# Variants of a minibinder against an S-protein homolog

The target is an S-protein homolog from Solanoideae.

Target sequence: MTNASFWNPAITETFISAISQSTPLLDVHCQSRDDDLGVRTLKPGDKFDFSFHRNFLGTTHFYCNFTWGANTTTFDVYYKHESPCKYTGVIATDLYCTWLIEDYAIYLARTHTPSPQDFVFAYTWV

Starting binder sequence: QKQSREMLETLLAVLNQAIMRAQKLLKAQEEAGSGSKKGRKAIKQTKTFLKHSFKRKAQLEAALAQ

This is the structural model for those sequences.
């Protein structure tokens, strides 16, 4: 692969609330160094998504805070080094990262239309 | 509750897969032995995950039974 490639596929992040209760609601706050997407409040069953491309320097890094009452966790939802949502080989196609957030755990599926078997445990609340 | 039944069924399916993977992982971890501090920590983490996962599974099953 050469540095003259114009190929820069999109990355799409999707967050699905599967919190069992409607009070309190799940808050998701995603940002990068250059973008703050604001707090998004999700009812059980709601989803929120956003898409981006890697910057030219390959330094693109999105992280999100998830808050559900007293429960909170923060982690990288895209980062080339330390996120389960990253390219793991030749970059040729769009990357889809779908996060399912429930009372005890957060699961990740790396596919556009995930089935239950596509979800793998990623993080827990702290 | 009724509008979340599909979500509960999805969560139960996801959880059952995660439990199965963790049980396979635990078996492999125990067969590799617990001679190192890193290996013993990994076994403890997998067991803790399974404990919490079985509790969550019981909650989901109870919710679906209503």
């Amino acid at each position: 692969m050469t540095n003259a490639s114009f190929w820069n596929p999109a990355i799409t992040e999707t967050f699905i609330s599967a919190i069992s209760q409607s009070t309190p609601l799940l808050d998701v706050h995603c940002q990068s160094r250059d973008d703050d997407l604001g707090v998004r409040t999700l009812k059980p069953g709601d989803k929120f998504d956003f898409s981006f491309h890697r910057n030219f320097l390959g330094t693109t890094h999105f992280y999100c805070n998830f808050t559900w009452g007293a429960n909170t966790t923060t982690f990288d939802v895209y980062y080339k080094h330390e996120s389960p949502c990253k390219y793991t080989g030749v970059i040729a196609t769009d990357l889809y990262c779908t996060w399912l957030i429930e009372d005890y755990a957060i699961y990740l599926a790396r596919t556009h239309t995930p089935s239950p078997q596509d979800f793998v445990f990623a993080y827990t609340w702290v | 509750q009724k509008q979340s039944r599909e979500m509960l069924e999805t969560l139960l399916a996801v959880l059952n897969q995660a439990i199965m993977r963790a049980q396979k992982l635990l078996k492999a971890q125990e067969e590799a032995g617990s001679g190192s501090k890193k290996g013993r920590k990994a076994i403890k983490q997998t067991k803790t995950f399974l404990k919490h996962s079985f509790k969550r599974k019981a909650q989901l099953e109870a919710a679906l039974a209503q």

Every structure and effect on binding here is a computed estimate, presumably a sensible one, and none is a measurement.

## 1. Q17F

Q17F is predicted to stabilize the complex. In the binder's first helix, Gln17 rests against target Gln117, while phenylalanine keeps that contact and also reaches target Pro116. Aromatic faces sit well against proline rings, which plausibly explains the gain. This variant becomes the working design.

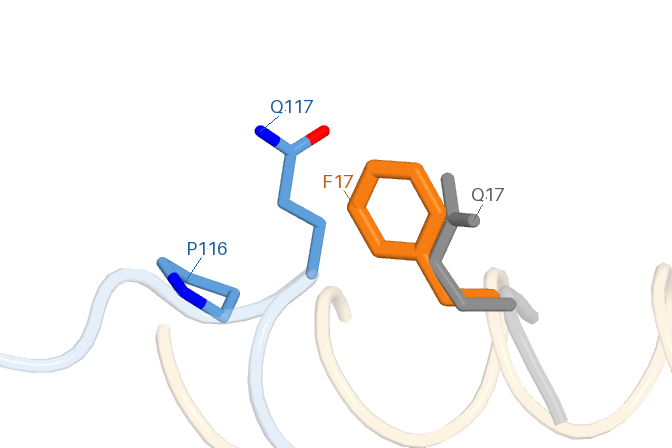
Q17F beside target Pro116 and Gln117, with the old side chain gray, the new one orange and target residues blue. Here and below, any dashes link polar atoms that lie close in one sampled model; the discussion ignores those that don't recur across predictions.

## 2. R21N

With R21N, the prediction is a less stable complex. Arg21, further along the first helix, hydrogen-bonds to the backbone of target Gln117 and Phe119. Asparagine makes no lasting contact, probably because it is too short. Nearby, binder Gln59 gains contact with target Tyr104 as binder His52 loses it. Arg21 stays.

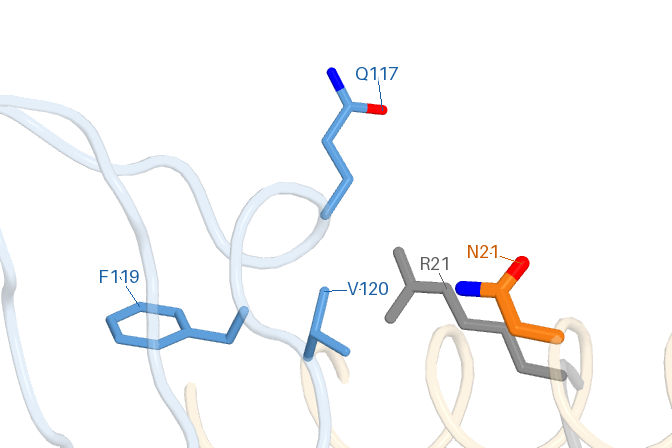
R21N with target Gln117, Phe119 and Val120.

## 3. F17T

F17T is expected to destabilize the complex. The phenyl ring covers target Pro116 and Gln117, whereas threonine only grazes Gln117, and binder His52 again loses target Tyr104. A small, beta-branched side chain offers less surface and generally suits a helix less well, so either property could contribute. The swap is dropped.

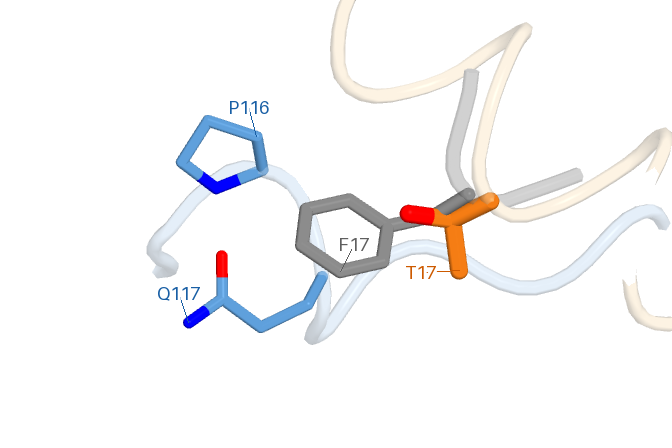
F17T next to target Pro116 and Gln117.

## 4. T10F+A13G

Together, T10F+A13G are predicted to stabilize the complex. In the first helix, Thr10 only brushes target Pro116, but Phe10 lies against target Ser115, Pro116 and Phe119. Gly13 gives up most of alanine's contact with that proline. Binder Gln3 also gains target Pro44, and binder Phe49 gains target Tyr104. The new ring looks like the source of the benefit, though this step does not separate the swaps. Both enter the working design.

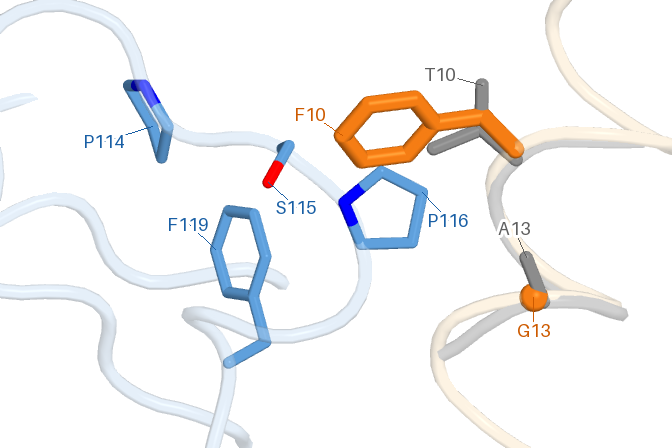
T10F+A13G with target Pro114, Ser115, Pro116 and Phe119.

## 5. F10W+H52M

A large destabilization is predicted for F10W+H52M. Trp10 retains target Pro116 and Phe119 and trades Ser115 for Leu100. In the second helix, Met52 meets target Tyr104 as histidine does. Elsewhere, binder Gln3, Ala18 and Phe49 lose target Pro44, Tyr107 and Tyr104, respectively. These scattered losses suggest a poorer overall fit, which could come from either swap. Neither is kept.

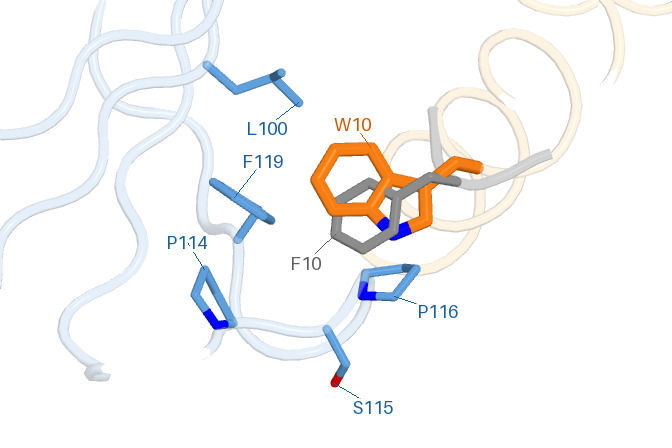
F10W among target Leu100, Pro114, Ser115, Pro116 and Phe119.

## 6. V14M+F17Q

V14M+F17Q makes the modelled complex less stable. Val14, in the first helix, sits in a hydrophobic patch of target Leu100, Tyr107, Pro116 and Phe119, and methionine touches the same residues. Gln17 contacts target Gln117, by now also Phe17's only steady partner. Binder Phe49 loses target Tyr104 while other contacts form, so the contacts give no clear explanation. The working design is unchanged.

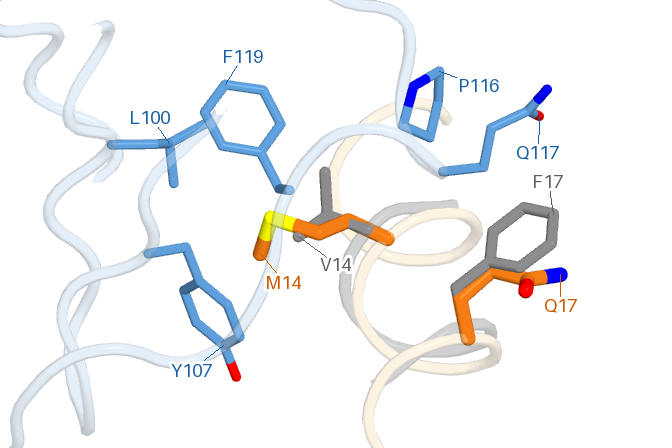
V14M+F17Q with target Leu100, Tyr107, Pro116, Gln117 and Phe119.

## 7. F17S+H52K

The pair F17S+H52K is predicted to destabilize the complex. Serine keeps only a trace of Phe17's contact with target Gln117, and lysine finds no steady partner where His52 leans on target Tyr104. Each swap removes a ring from the interface, so lost packing is a reasonable reading, with the share of each unknown. Both are discarded.

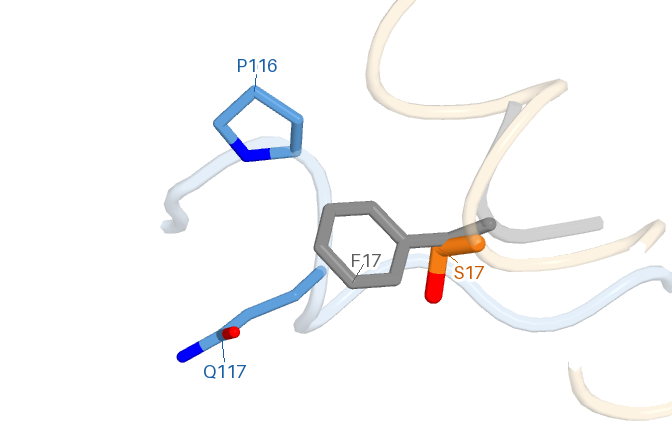
F17S beside target Pro116 and Gln117.

## 8. Q3Y

For Q3Y, the computed effect is stabilizing. Gln3, in the binder's N-terminal loop, hydrogen-bonds to the backbone of target Ile19 and touches target Pro44. Tyrosine preserves both interactions and spreads onto target Ala18 and Gly45. Its broad ring seems to add packing at no cost to the polar contact. Binder Gln1 also reaches target Pro44, while binder Arg56 stops resting on target Asp103. Tyr3 is carried forward.

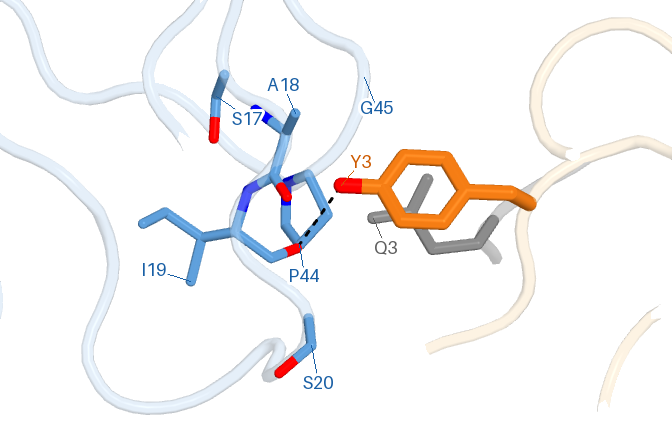
Q3Y with target Ser17, Ala18, Ile19, Ser20, Pro44 and Gly45.

## 9. A18E+F49K

A18E+F49K is expected to destabilize the complex. Binder Ala18, in the first helix, touches target Tyr107. Glutamate adds target Val120 and Phe121, including a hydrogen bond to the latter's backbone. In the second helix, Phe49 contacts target Tyr107 and Phe121, and lysine retains only Phe121. Placing charges against this largely nonpolar surface may cost more in lost hydration than the new contacts repay. The pair is set aside.

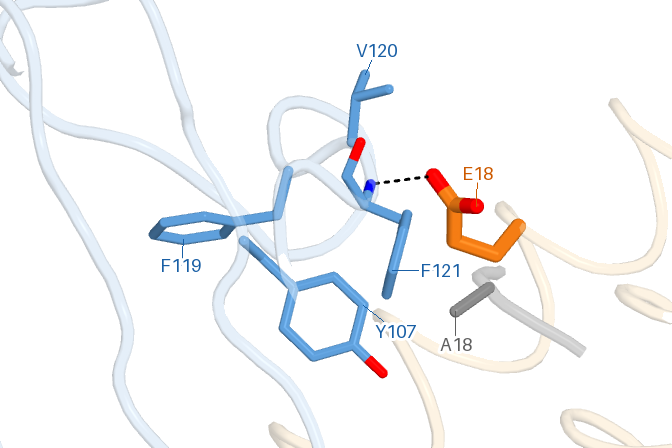
A18E near target Tyr107, Phe119, Val120 and Phe121.

## 10. L15V+F17W

The predicted complex gains stability with L15V+F17W. In the first helix, Leu15 only skims target Tyr107, and valine has no steady contact. Trp17 spans target Pro116 and Gln117, where Phe17 holds only Gln117. Binder Arg56 also gains a hydrogen bond to the backbone of target Ala18. The wider indole ring is a plausible cause, although Val15 may contribute. Both swaps join the working design.

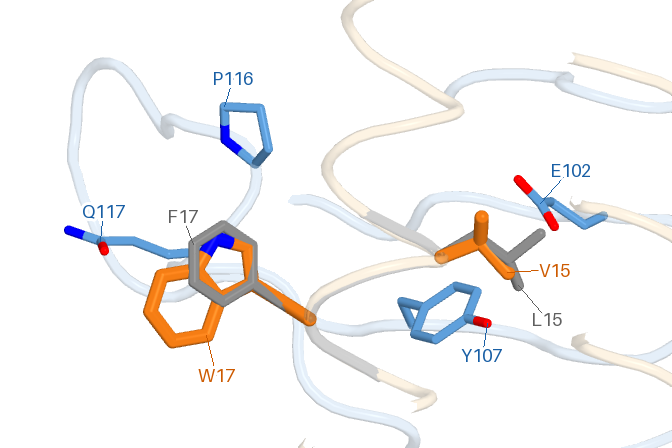
L15V+F17W with target Glu102, Tyr107, Pro116 and Gln117.

## 11. Y3H+V14M

Y3H+V14M is predicted to destabilize the complex strongly. His3 keeps tyrosine's partners, target Ala18, Ile19 and Pro44, and adds a hydrogen bond to that alanine's backbone. Met14 has the same neighbours as valine, and binder Phe49 loses target Tyr104. These changes hardly account for so large a drop. Methionine might crowd a site that suits valine, as in step 6, but neither step isolates it. Tyr3 and Val14 remain.

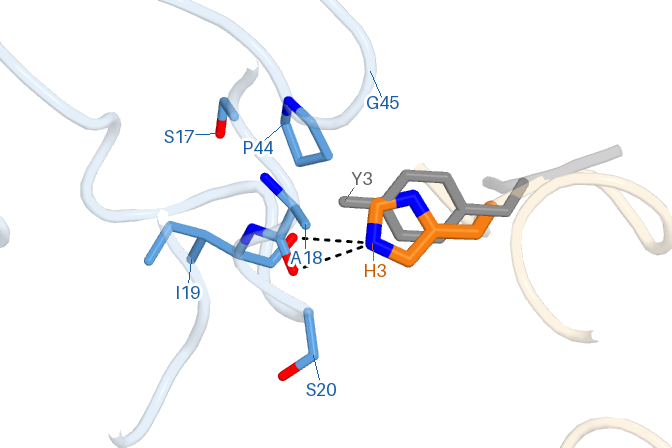
Y3H with target Ser17, Ala18, Ile19, Ser20, Pro44 and Gly45.

## 12. F10I

F10I brings a large predicted loss of stability. Phe10 lies across target Ser115, Pro116 and Phe119, while isoleucine scarcely reaches Pro116, much like the starting threonine. Hydrophobicity alone therefore seems insufficient here, and the site appears to reward the reach and flat face of a phenyl ring. The working design keeps Phe10.

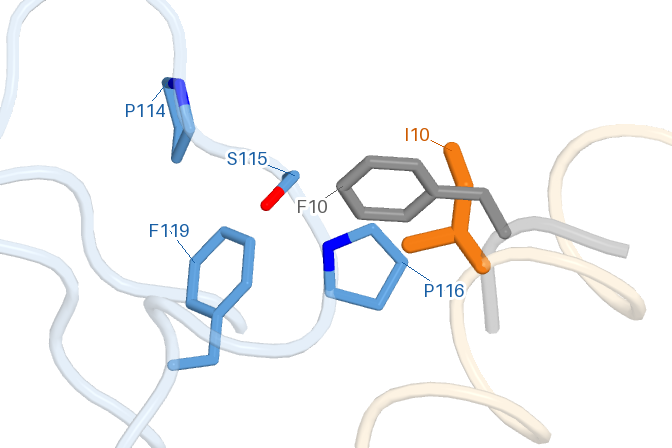
F10I beside target Pro114, Ser115, Pro116 and Phe119.

## 13. A18K

With A18K, the modelled complex is much less stable. Lysine keeps binder Ala18's contact with target Tyr107 and forms a salt bridge with target Glu102. However, binder Phe10, Val14 and Phe49 lose target Ser115, Tyr107 and Tyr104, respectively. The long, charged side chain probably disturbs the surrounding fit by more than the salt bridge is worth. Alanine is retained.

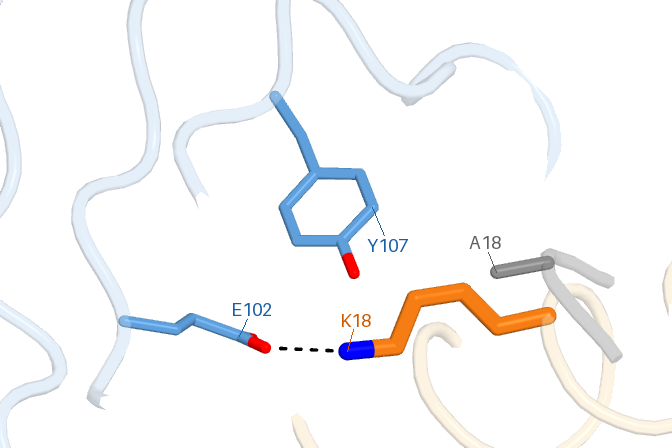
A18K with target Glu102 and Tyr107.

## 14. R56N

R56N is predicted to destabilize the complex sharply. From the second helix, Arg56 makes a salt bridge with target Glu102 and a hydrogen bond to the backbone of target Ala18. Asparagine hydrogen-bonds to Glu102 and touches target Tyr104, but gives up the charge pairing and the backbone bond. Arginine's charge and length both seem useful, and it stays.

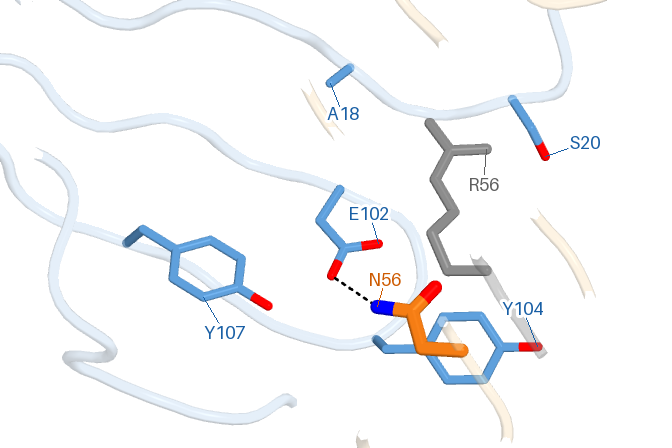
R56N among target Ala18, Ser20, Glu102, Tyr104 and Tyr107.

## 15. W17H

The swap W17H lowers the predicted stability of the complex. Histidine still meets target Gln117 but loses tryptophan's contact with target Pro116, and no other contact changes. This agrees with the earlier variants at binder position 17, where larger, more hydrophobic rings appear to cover the site best. Trp17 remains.

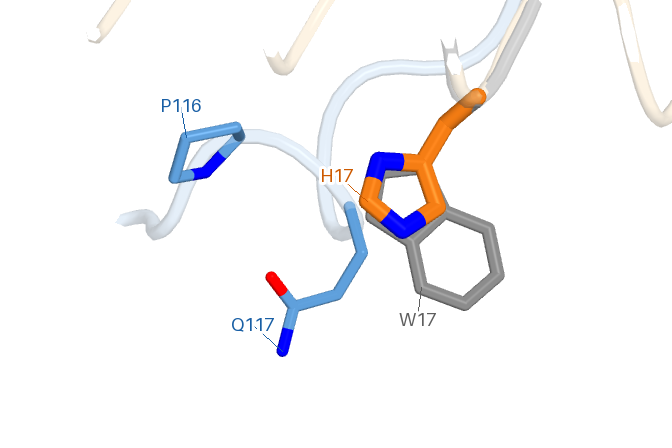
W17H next to target Pro116 and Gln117.

## 16. M7R+F49L

M7R+F49L leaves predicted stability about the same. At position 7 in the first helix, methionine and arginine both just brush target Ile16. Leu49 preserves phenylalanine's contacts with target Tyr104 and Phe121, and binder Thr48 also reaches Tyr104. Unless the swaps offset each other, position 7 is tolerant and position 49 can do without a ring. The working design stays as it is.

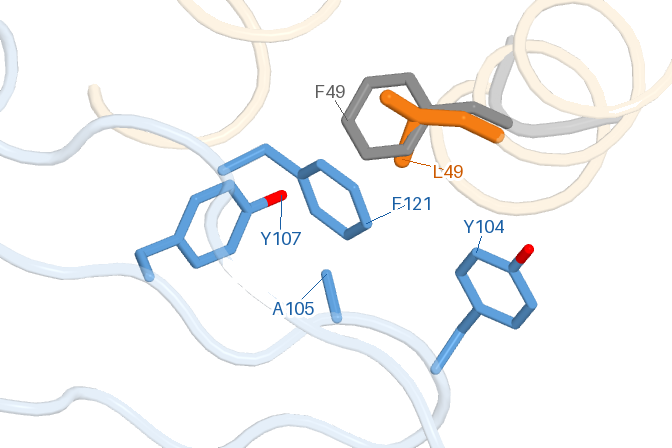
F49L with target Tyr104, Ala105, Tyr107 and Phe121.

## 17. H52M

On its own, H52M is expected to destabilize the complex greatly. Both side chains rest on target Tyr104, so the local contact does not explain the result. Binder Ala18 loses target Tyr107 and binder Phe49 loses target Tyr104, as in step 5, while binder Tyr3 moves from target Pro44 toward Ser20. Histidine's compact ring may help seat the helices, and it is kept. The drop in step 5 thus cannot simply be blamed on Trp10.

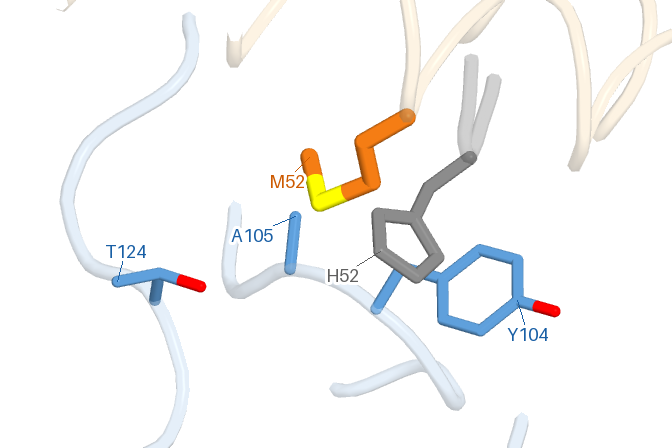
H52M near target Tyr104, Ala105 and Thr124.

## 18. K2I+R56Q

Destabilization is the prediction for K2I+R56Q. Lys2, in the binder's N-terminal loop, has no steady partner, whereas isoleucine reaches target Ser20, Gln21 and Pro44. Gln56 reduces the salt bridge with target Glu102 to a hydrogen bond and loses the backbone of target Ala18. Given step 14, losing arginine probably outweighs any benefit of Ile2. Neither swap is adopted.

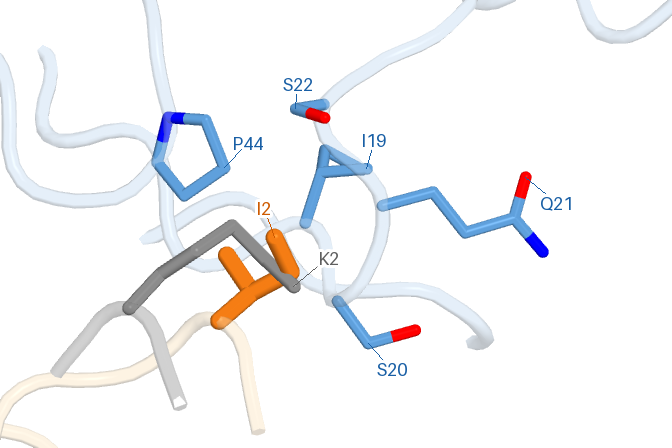
K2I with target Ile19, Ser20, Gln21, Ser22 and Pro44.

## 19. Y3S+F10E

Y3S+F10E is predicted to destabilize the complex severely. Serine loses Tyr3's hold on target Ala18, Ile19 and Pro44. Glutamate only grazes target Pro116, where Phe10 also covers Ser115 and Phe119. The binder shifts on the target, bringing its Arg56 against target Glu102, Asp103 and Tyr104. Removing both aromatic anchors likely allows the movement. The pair is rejected.

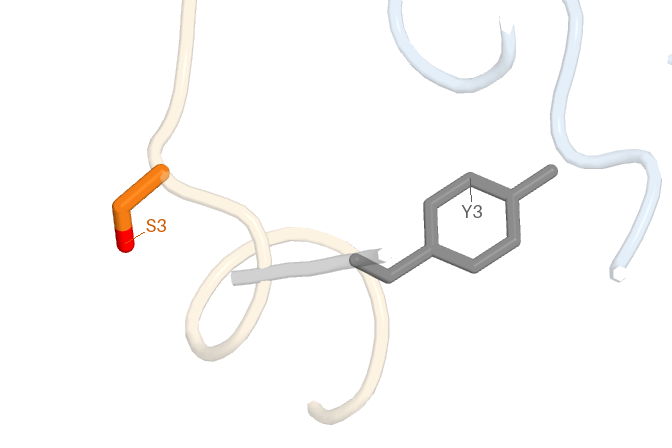
Y3S, with the old binder laid onto the new pose and no target residue close enough to be drawn.

## The final design

The best variant is the working design from step 10, which differs from the start by Q3Y+T10F+A13G+L15V+Q17W. Its complex is predicted to be far more stable than the starting one, and its interface is modelled with confidence.

Final binder sequence: QKYSREMLEFLLGVVNWAIMRAQKLLKAQEEAGSGSKKGRKAIKQTKTFLKHSFKRKAQLEAALAQ

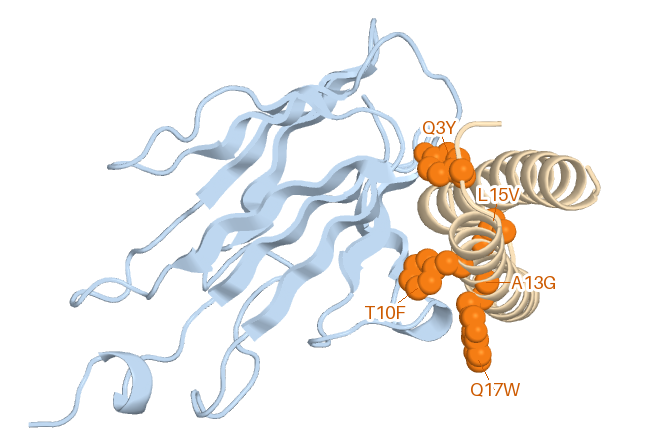
The whole final complex, with the target pale blue, the binder pale orange and side chains that differ from the start as orange spheres.

## What this target wants from a binder

The predictions favor a first helix with aromatic side chains around target Pro116: phenylalanine at binder position 10 and a large ring at 17, tryptophan in the best design. Beside them, binder Leu11 and Val14 cover target Leu100, and binder Val14 and Ala18 meet target Tyr107. Compact, nonpolar residues appear to suit positions 14 and 18. In the binder's loop, tyrosine is favored at position 3, where it combines packing with a backbone hydrogen bond.

On the second helix, the predictions prefer His52 against target Tyr104 and a hydrophobic residue at 49, phenylalanine or perhaps leucine, against target Phe121. Arginines supply the main polar links, from binder position 21 to the backbone of target Gln117 and Phe119, and from 56 to target Glu102 and the backbone of target Ala18.

They argue against small or polar residues at binder position 17, isoleucine at 10, methionine at 52 and possibly 14, and neutral amides in place of either arginine. Charged side chains at binder position 18 are also best avoided, even when they add a hydrogen bond or salt bridge.